# Mutating a nanobody against an Aspergillus beta/gamma crystallin domain protein

The target is a beta/gamma crystallin 'Greek key' domain-containing protein from Aspergillus.

Target sequence: MVRLAHAFVSLLGLSPFAMAQTIPQVTLWKDMYYEGDSVQVPADNHCHALSEFQPDLTRQVSSIQIPDGIQCYLTEWECLGIIDDADTKIIGSPGISSLYNVDFNNKLVNIACLTPA

Starting nanobody, numbered sequentially: QVQLQQSGGGLVQAGGSLRLSCAASGRTSSIFVMGWFRQAPGKEREFVGGILWNGDYTTYADSVRGRFTISRDDAKATVYLQMNSLKPEDTAVYYCATRYIPDDVQYGDLESIWGQGTQVTVSS

Predicted complex (target, then binder):
Amino acid sequence: MVRLAHAFVSLLGLSPFAMAQTIPQVTLWKDMYYEGDSVQVPADNHCHALSEFQPDLTRQVSSIQIPDGIQCYLTEWECLGIIDDADTKIIGSPGISSLYNVDFNNKLVNIACLTPA
Amino acid sequence: QVQLQQSGGGLVQAGGSLRLSCAASGRTSSIFVMGWFRQAPGKEREFVGGILWNGDYTTYADSVRGRFTISRDDAKATVYLQMNSLKPEDTAVYYCATRYIPDDVQYGDLESIWGQGTQVTVSS
Repeated sequence: MVRLAHAFVSLLGLSPFAMAQTIPQVTLWKDMYYEGDSVQVPADNHCHALSEFQPDLTRQVSSIQIPDGIQCYLTEWECLGIIDDADTKIIGSPGISSLYNVDFNNKLVNIACLTPA
Repeated sequence: QVQLQQSGGGLVQAGGSLRLSCAASGRTSSIFVMGWFRQAPGKEREFVGGILWNGDYTTYADSVRGRFTISRDDAKATVYLQMNSLKPEDTAVYYCATRYIPDDVQYGDLESIWGQGTQVTVSS
């Protein structure tokens, strides 16, 4: 129990290093109300195609969980490519339990999630 | 609430360079993305490139990739389009546009604001 840091095996569960800053993760769910297959996407200020992840939920996302302070830009087209209407949504914390509520169910192809500045 | 003012543009010979500027004013903290578009006479408006407002992520249309570069100056709330190796087919009116987040919405559509347009003419 030296040093106060006490580097015991329980480091495996709740390591002090796990308390370091990590990139927040947004969870994409296949089904409404946070059910079914899911995938995590980093809120790293970059645009990601859903096809980059496993499982590939391209055009299969029905609900999204978003950590506090994060906002996500959702599109069914190229990232940043379409600034015109209807094909993009913004969703903030805590996310949305049904993408039907914004007429975007099963439309998500590219997502960009931004951390606070 | 957000306003965009464009500057730059003009006449340049093929192979030349121009830099366009798009300065945002008003509630610039609500800006999410900034994009560049262009429209040649008789053609539909097309996407040129874009940048996440709070990130370093940029993307470009295939027709300009490697020749055009988008950068930003956070202190001036300004985005630039550096256009190099210009070709006559780059002749168009160039627009900057932004999408921003309205206050107090958890989710919904983004609002779009457009700059006034800047003519770029590339002569052979």

All structures and binding outcomes here are computed, and none has been measured.

## L52N

L52N, in CDR2, is predicted to impair binding. In the starting design, our first baseline, Leu52 rests against the target's His46, Leu80 and Ala112. Asparagine is similar in size but polar, so it probably suits this largely nonpolar patch less well. The variant has no reliable pose to check that against.

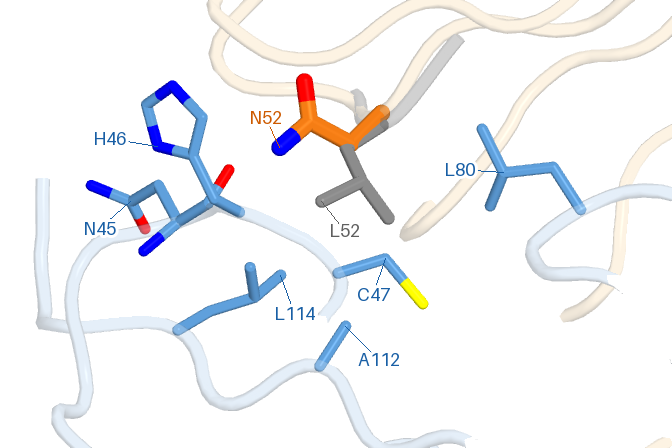
L52N laid onto the earlier pose, with the old side chain gray, the new one orange and target residues, including His46, Leu80 and Ala112, blue. Dashes in these pictures mark polar contacts in a single prediction; some don't hold up in repeat predictions, and the text doesn't count them.

## F32I

Predicted binding is much stronger with F32I in CDR1. Isoleucine touches the same target residues as phenylalanine did: Tyr73, Ile90 and Leu114. Elsewhere, binder Leu110 now reaches target Lys89, and binder Trp114 reaches target Ile83. The smaller, branched side chain may let the surfaces settle together while keeping the site hydrophobic. This variant becomes the baseline.

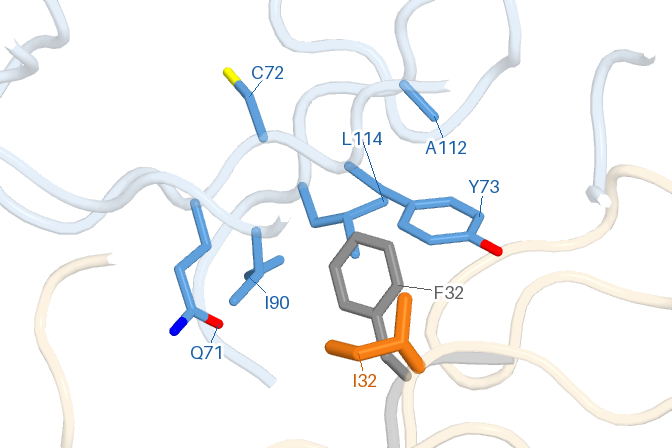
F32I with target Tyr73, Ile90 and Leu114.

## L52Y

L52Y ranks far worse than the new baseline. Tyrosine keeps target Leu80 and Ala112 but trades His46 for Cys47. Binder Tyr57 also loses His46, and binder Ile32 loses target Ile90. The ring seems too bulky to fit without disturbing the surrounding packing.

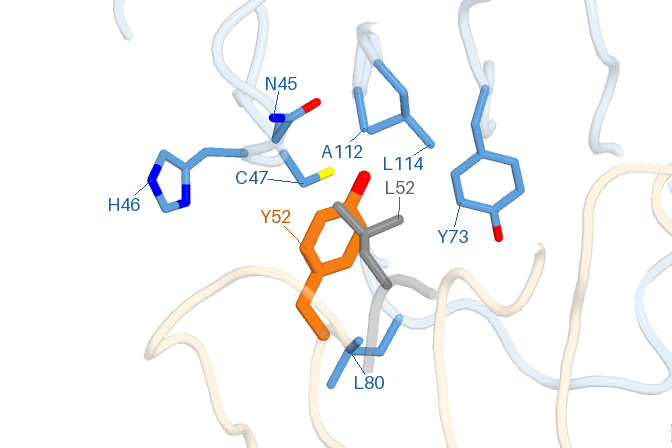
L52Y with target His46, Cys47, Leu80 and Ala112.

## G50R

The predicted effect of G50R, in CDR2, is strongly negative. Gly50 only grazes target Leu80, and the variant cannot be placed with confidence. A glycine with little contact does not necessarily mark free space: a long, charged arginine may simply have no room beside that leucine.

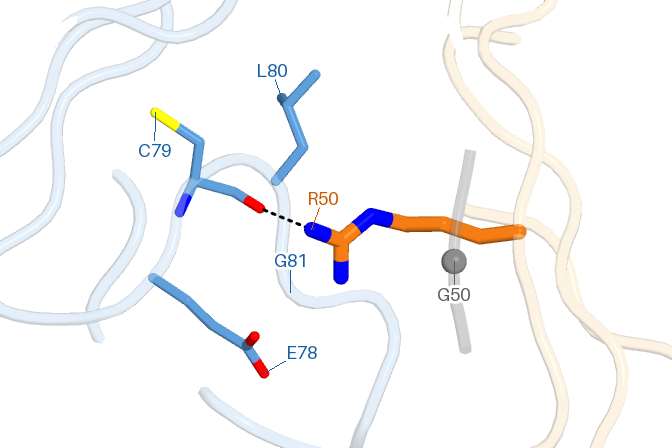
G50R with target Glu78, Cys79, Leu80 and Gly81.

## Y57R

Y57R, also in CDR2, is predicted to destabilize the complex greatly. Tyrosine lies against target His46, Cys47 and Leu80, whereas arginine keeps only Leu80. The binder shifts, picking up contacts such as its Ser29 with target Ala117, but its Ile32, Val33 and Leu52 lose target Ile90, Tyr73 and Ala112, respectively. The flat ring probably helps seat both CDR1 and CDR2.

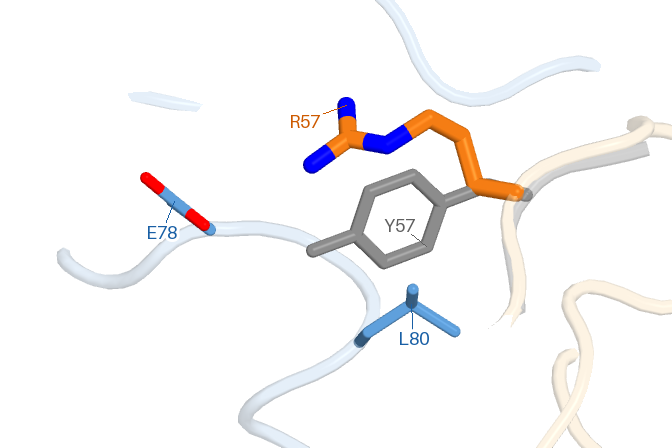
Y57R with target Glu78 and Leu80, the old binder laid onto the new pose.

## R99F/L110V/S112Q

Together, the CDR3 mutations R99F/L110V/S112Q make predicted binding much weaker. Arg99 hydrogen-bonds to target Thr88 and the Ile83 backbone. Phenylalanine sits against Ile82 and Ile83 but cannot make those bonds. Leu110 spans target Tyr73, Thr88, Lys89 and Ile90, while valine reaches only Ile90. Gln112 bonds to target Asp85 in place of serine's bond to the Ile83 backbone. Any of these changes could contribute.

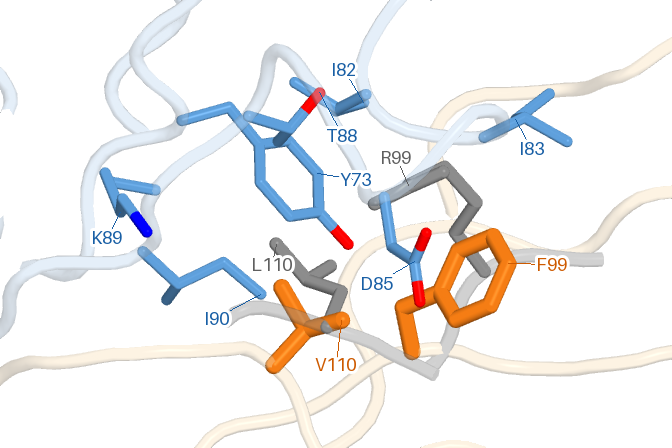
R99F and L110V with target Tyr73, Ile83, Thr88 and Ile90.

## Y57I/R99N/G108Y

The variant Y57I/R99N/G108Y ranks far worse. With no dependable pose, only the old contacts offer clues. It removes the CDR2 ring that covers target His46, Cys47 and Leu80, shortens the CDR3 side chain that bonds to target Ile83 and Thr88, and adds bulk where Gly108 pairs backbone to backbone with target Ile90. Their effects cannot be separated.

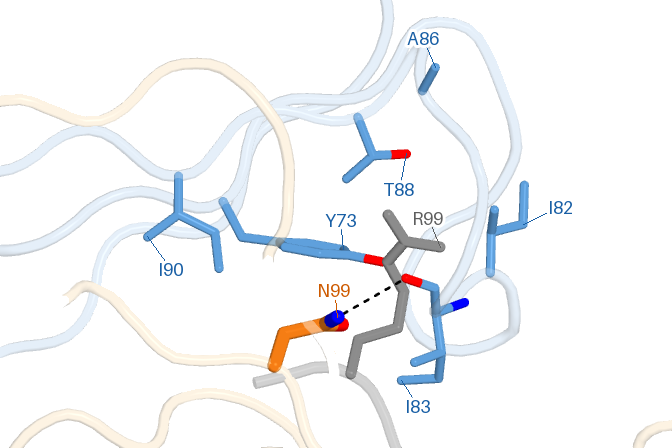
R99N with target Ile82, Ile83 and Thr88.

## L52G

L52G is predicted to impair binding severely. Leucine's packing against target His46, Leu80 and Ala112 dwindles to a faint touch on Leu80. The pose moves, bringing binder Val33 and Phe37 onto target Ile82, while binder Ile32, Val33 and Tyr57 lose target Ile90, Tyr73 and His46. Emptying this site appears to unsettle its surroundings, much as overfilling it does.

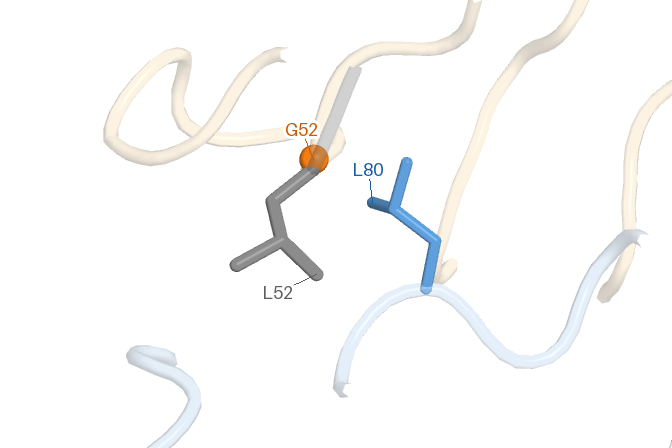
L52G with target Leu80, the old binder superimposed on the new pose.

## L52S

With L52S, predicted binding is again much weaker. Serine scarcely reaches target Leu80, and the same neighboring contacts disappear as with glycine. New hydrogen bonds, including binder Asn54 to the target Asn45 backbone and binder Asp56 to target His46, evidently do not compensate. Taken together, the substitutions suggest that position 52 needs both leucine's size and its hydrophobicity.

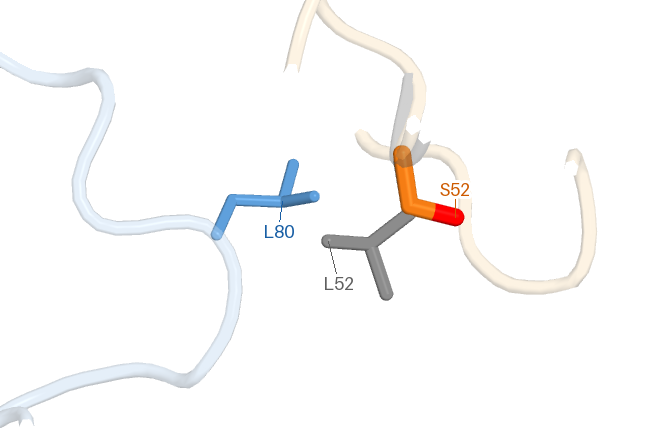
L52S with target Leu80, the old binder overlaid on the new pose.

## G108R

G108R, in CDR3, has a large negative predicted effect. Arginine reaches target Val102, but glycine's backbone hydrogen bond with target Ile90 is gone. Nearby, binder Gln106 loses its bond to target Gly95 and binder Leu110 leaves target Lys89. Glycine probably lets the loop lie close along the target strand.

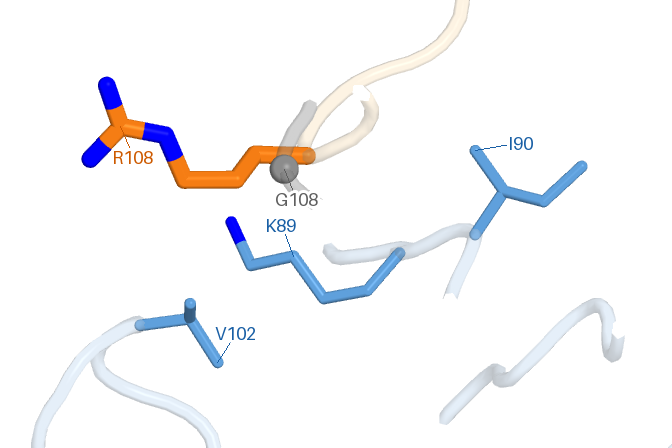
G108R with target Lys89, Ile90 and Val102.

## V33L/D56E/T98S

V33L/D56E/T98S, one conservative mutation in each CDR, is predicted to improve binding. Leu33 contacts target Tyr73 and Leu80, as valine did. Glu56 brushes target Asp44 as well as the His46 that aspartate grazed, and Ser98 gives up threonine's marginal contact with target Ile83.

Leucine may fill its hydrophobic site more fully, but the contacts hardly explain the gain and no mutation is tested alone. All three enter the baseline.

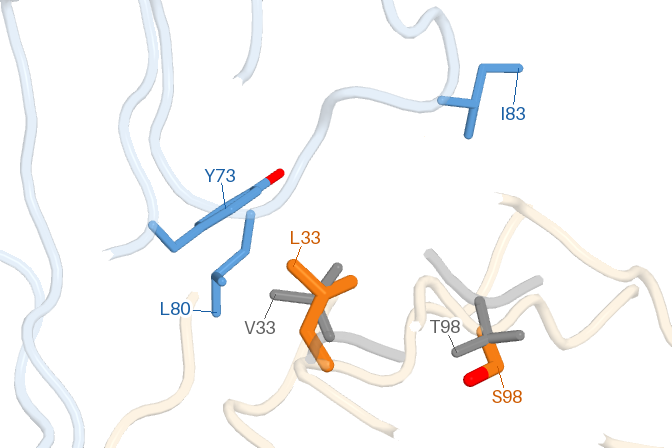
V33L and T98S with target Tyr73, Leu80 and Ile83.

## Y107N

Y107N, in CDR3, is predicted to stabilize the complex. Tyrosine lies against target Ile91, Ile96 and Val102. Asparagine gives up Val102, keeps both isoleucines and adds a hydrogen bond to the target Gly92 backbone. Next door, binder Gln106 switches a bond from the backbone of target Gly95 to that of Ser93. A well-placed short amide seems worth more here than the larger ring, and Y107N joins the baseline.

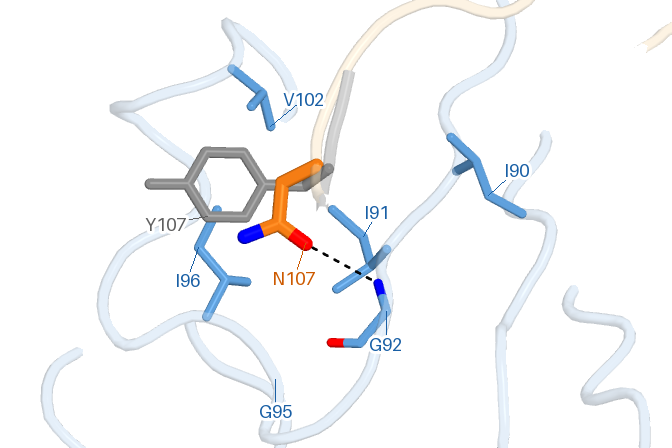
Y107N with target Ile91, Gly92, Ile96 and Val102.

## I51V/N107L/G108L

Predicted binding becomes far weaker with I51V/N107L/G108L. Position 51 in CDR2 only skims target Leu80 either way. Leu107 loses asparagine's packing and its bond to target Gly92, while Leu108 keeps the backbone bond with target Ile90 and now touches Ile91 and Val102. Binder Ile32 and Leu52 lose packing too. Leu108 may be displacing its neighbor, though the combination leaves the cause open.

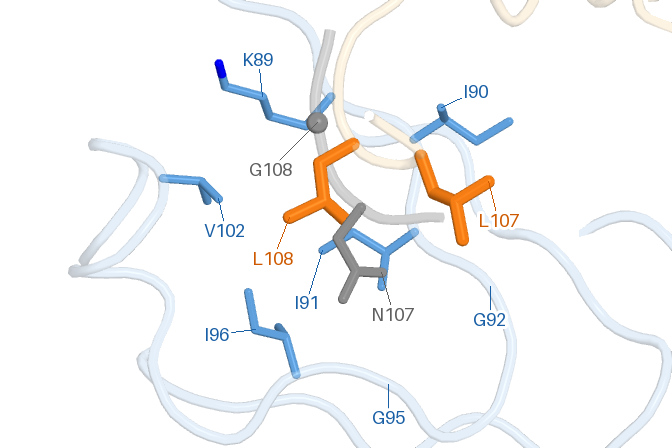
N107L and G108L with target Ile90, Ile91, Gly92 and Val102.

## A97I

A97I, at the base of CDR3, ranks about the same as the baseline. Alanine has only a glancing contact with target Ile83, and isoleucine makes no consistent contact. Binder Leu33 loses target Leu80 without an evident cost. Position 97 seems peripheral, and the baseline keeps alanine.

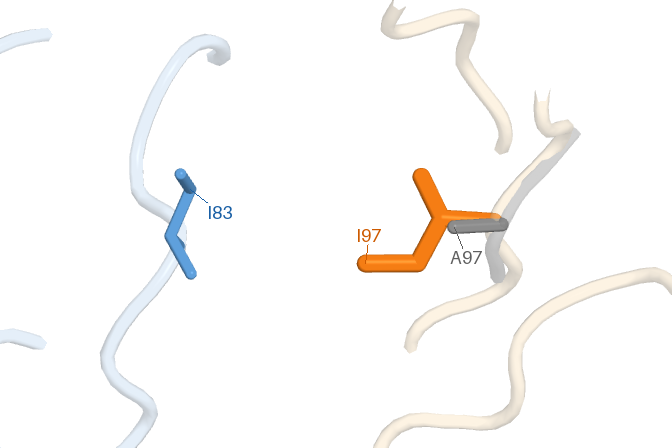
A97I with target Ile83.

## N107Q

The predicted effect of N107Q is negative. Glutamine still touches target Ile91 but loses Ile96 and the Gly92 hydrogen bond. Binder Gln106 also loses its bonds to target Gly92 and Ser93. The amide is the same, so the likely problem is reach: an extra methylene puts it out of register with the target backbone.

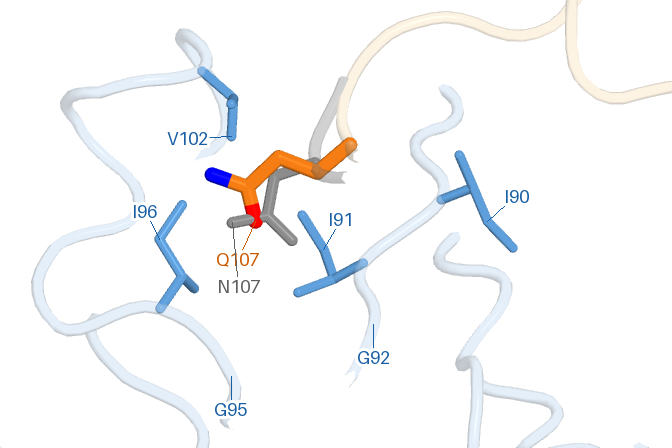
N107Q with target Ile91, Gly92 and Ile96.

## Y57R on the updated baseline

Made on the baseline that now includes V33L/D56E/T98S and Y107N, Y57R is predicted to impair binding. Arginine again keeps target Leu80 and loses His46 and Cys47, while binder Ile32 and Leu52 lose target Ile90 and Ala112. The penalty is smaller than before, but both backgrounds favor tyrosine.

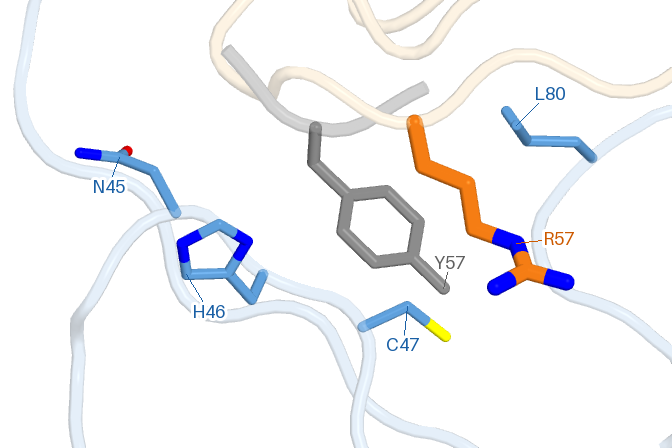
Y57R with target Asn45, His46, Cys47 and Leu80.

## I32R/N107W/L110Y

I32R/N107W/L110Y is predicted to destabilize the complex substantially. Tryptophan spreads over a broad target surface that includes Leu74, Ile91, Ile96 and Phe104, but lacks asparagine's bond to Gly92. Tyr110 gains bonds to target Asp84 and Asp85 while leaving Lys89 and Ile90, and Arg32 also leaves Ile90.

The binder changes position, and its Arg99 loses the bond to target Thr88. Whichever mutation is responsible, extensive new contact does not appear to make up for disrupting the existing fit.

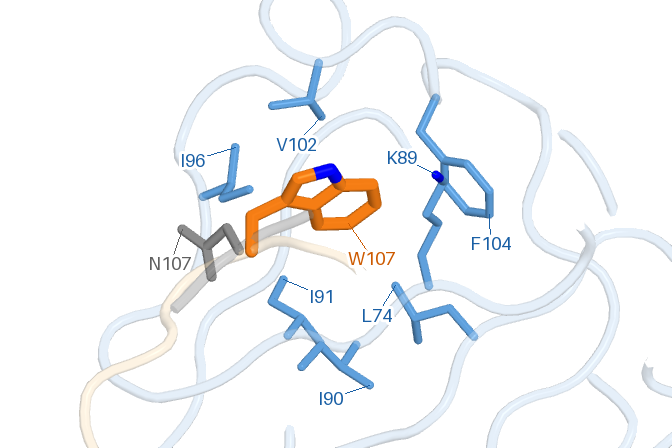
N107W with target Leu74, Ile91, Ile96, Val102 and Phe104.

## Y57F/R99I/D109N

Y57F/R99I/D109N ranks far worse. In the baseline, binder Arg99 and Asp109 form salt bridges with target Asp85 and Lys89, respectively, and the variant removes both binder charges along with arginine's hydrogen-bonding group. That looks costlier than removing the Tyr57 hydroxyl, but it remains a guess because the mutations come together and no trustworthy pose emerges.

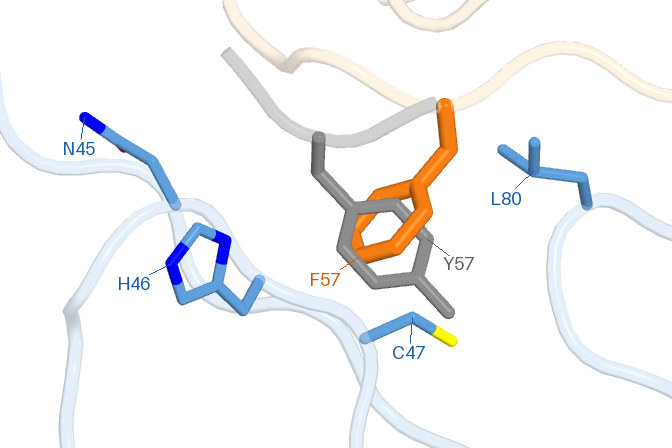
Y57F with target Asn45, His46, Cys47 and Leu80.

## The final design: F32I/V33L/D56E/T98S/Y107N

The best design carries F32I/V33L/D56E/T98S/Y107N. Its predicted binding is much stronger than the starting nanobody's, and its interface is modelled with confidence.

Final sequence: QVQLQQSGGGLVQAGGSLRLSCAASGRTSSIILMGWFRQAPGKEREFVGGILWNGEYTTYADSVRGRFTISRDDAKATVYLQMNSLKPEDTAVYYCASRYIPDDVQNGDLESIWGQGTQVTVSS

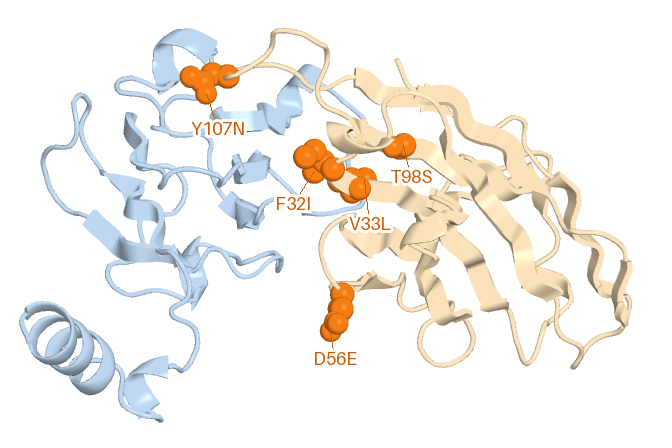
The whole final complex, with the target pale blue, the binder pale orange and side chains that differ from the start as orange spheres.

## What this target wants from a binder

The predictions favor medium-sized aliphatic side chains on the target's hydrophobic face: binder Ile32 against Tyr73, Ile90 and Leu114, and binder Leu52 against His46, Leu80 and Ala112. Binder Leu33 fits this pattern, though it arrives with other mutations. Binder Tyr57 covers target His46, Cys47 and Leu80, and the framework's Phe37 and Phe47, never varied, sit on target Ile83 and Leu80.

In CDR3, they favor close backbone pairing and precisely placed polar groups. Binder Gln106 and Gly108 pair with target Gly92 and Ile90, with the short amide of Asn107 bonding between them and binder Leu110 packing alongside. Binder Arg99 engages target Ile83, Asp85 and Thr88, and binder Asp109 meets target Lys89. The case for keeping Arg99, Asp109 and Leu110 rests on their contacts and on combined mutations only.

The predictions disfavor tiny, polar or bulky replacements at binder position 52, arginine at 50, 57 or 108, and a longer amide at 107. Variants that gain new contacts while giving up the established packing around target Ile90 and His46 consistently rank worse.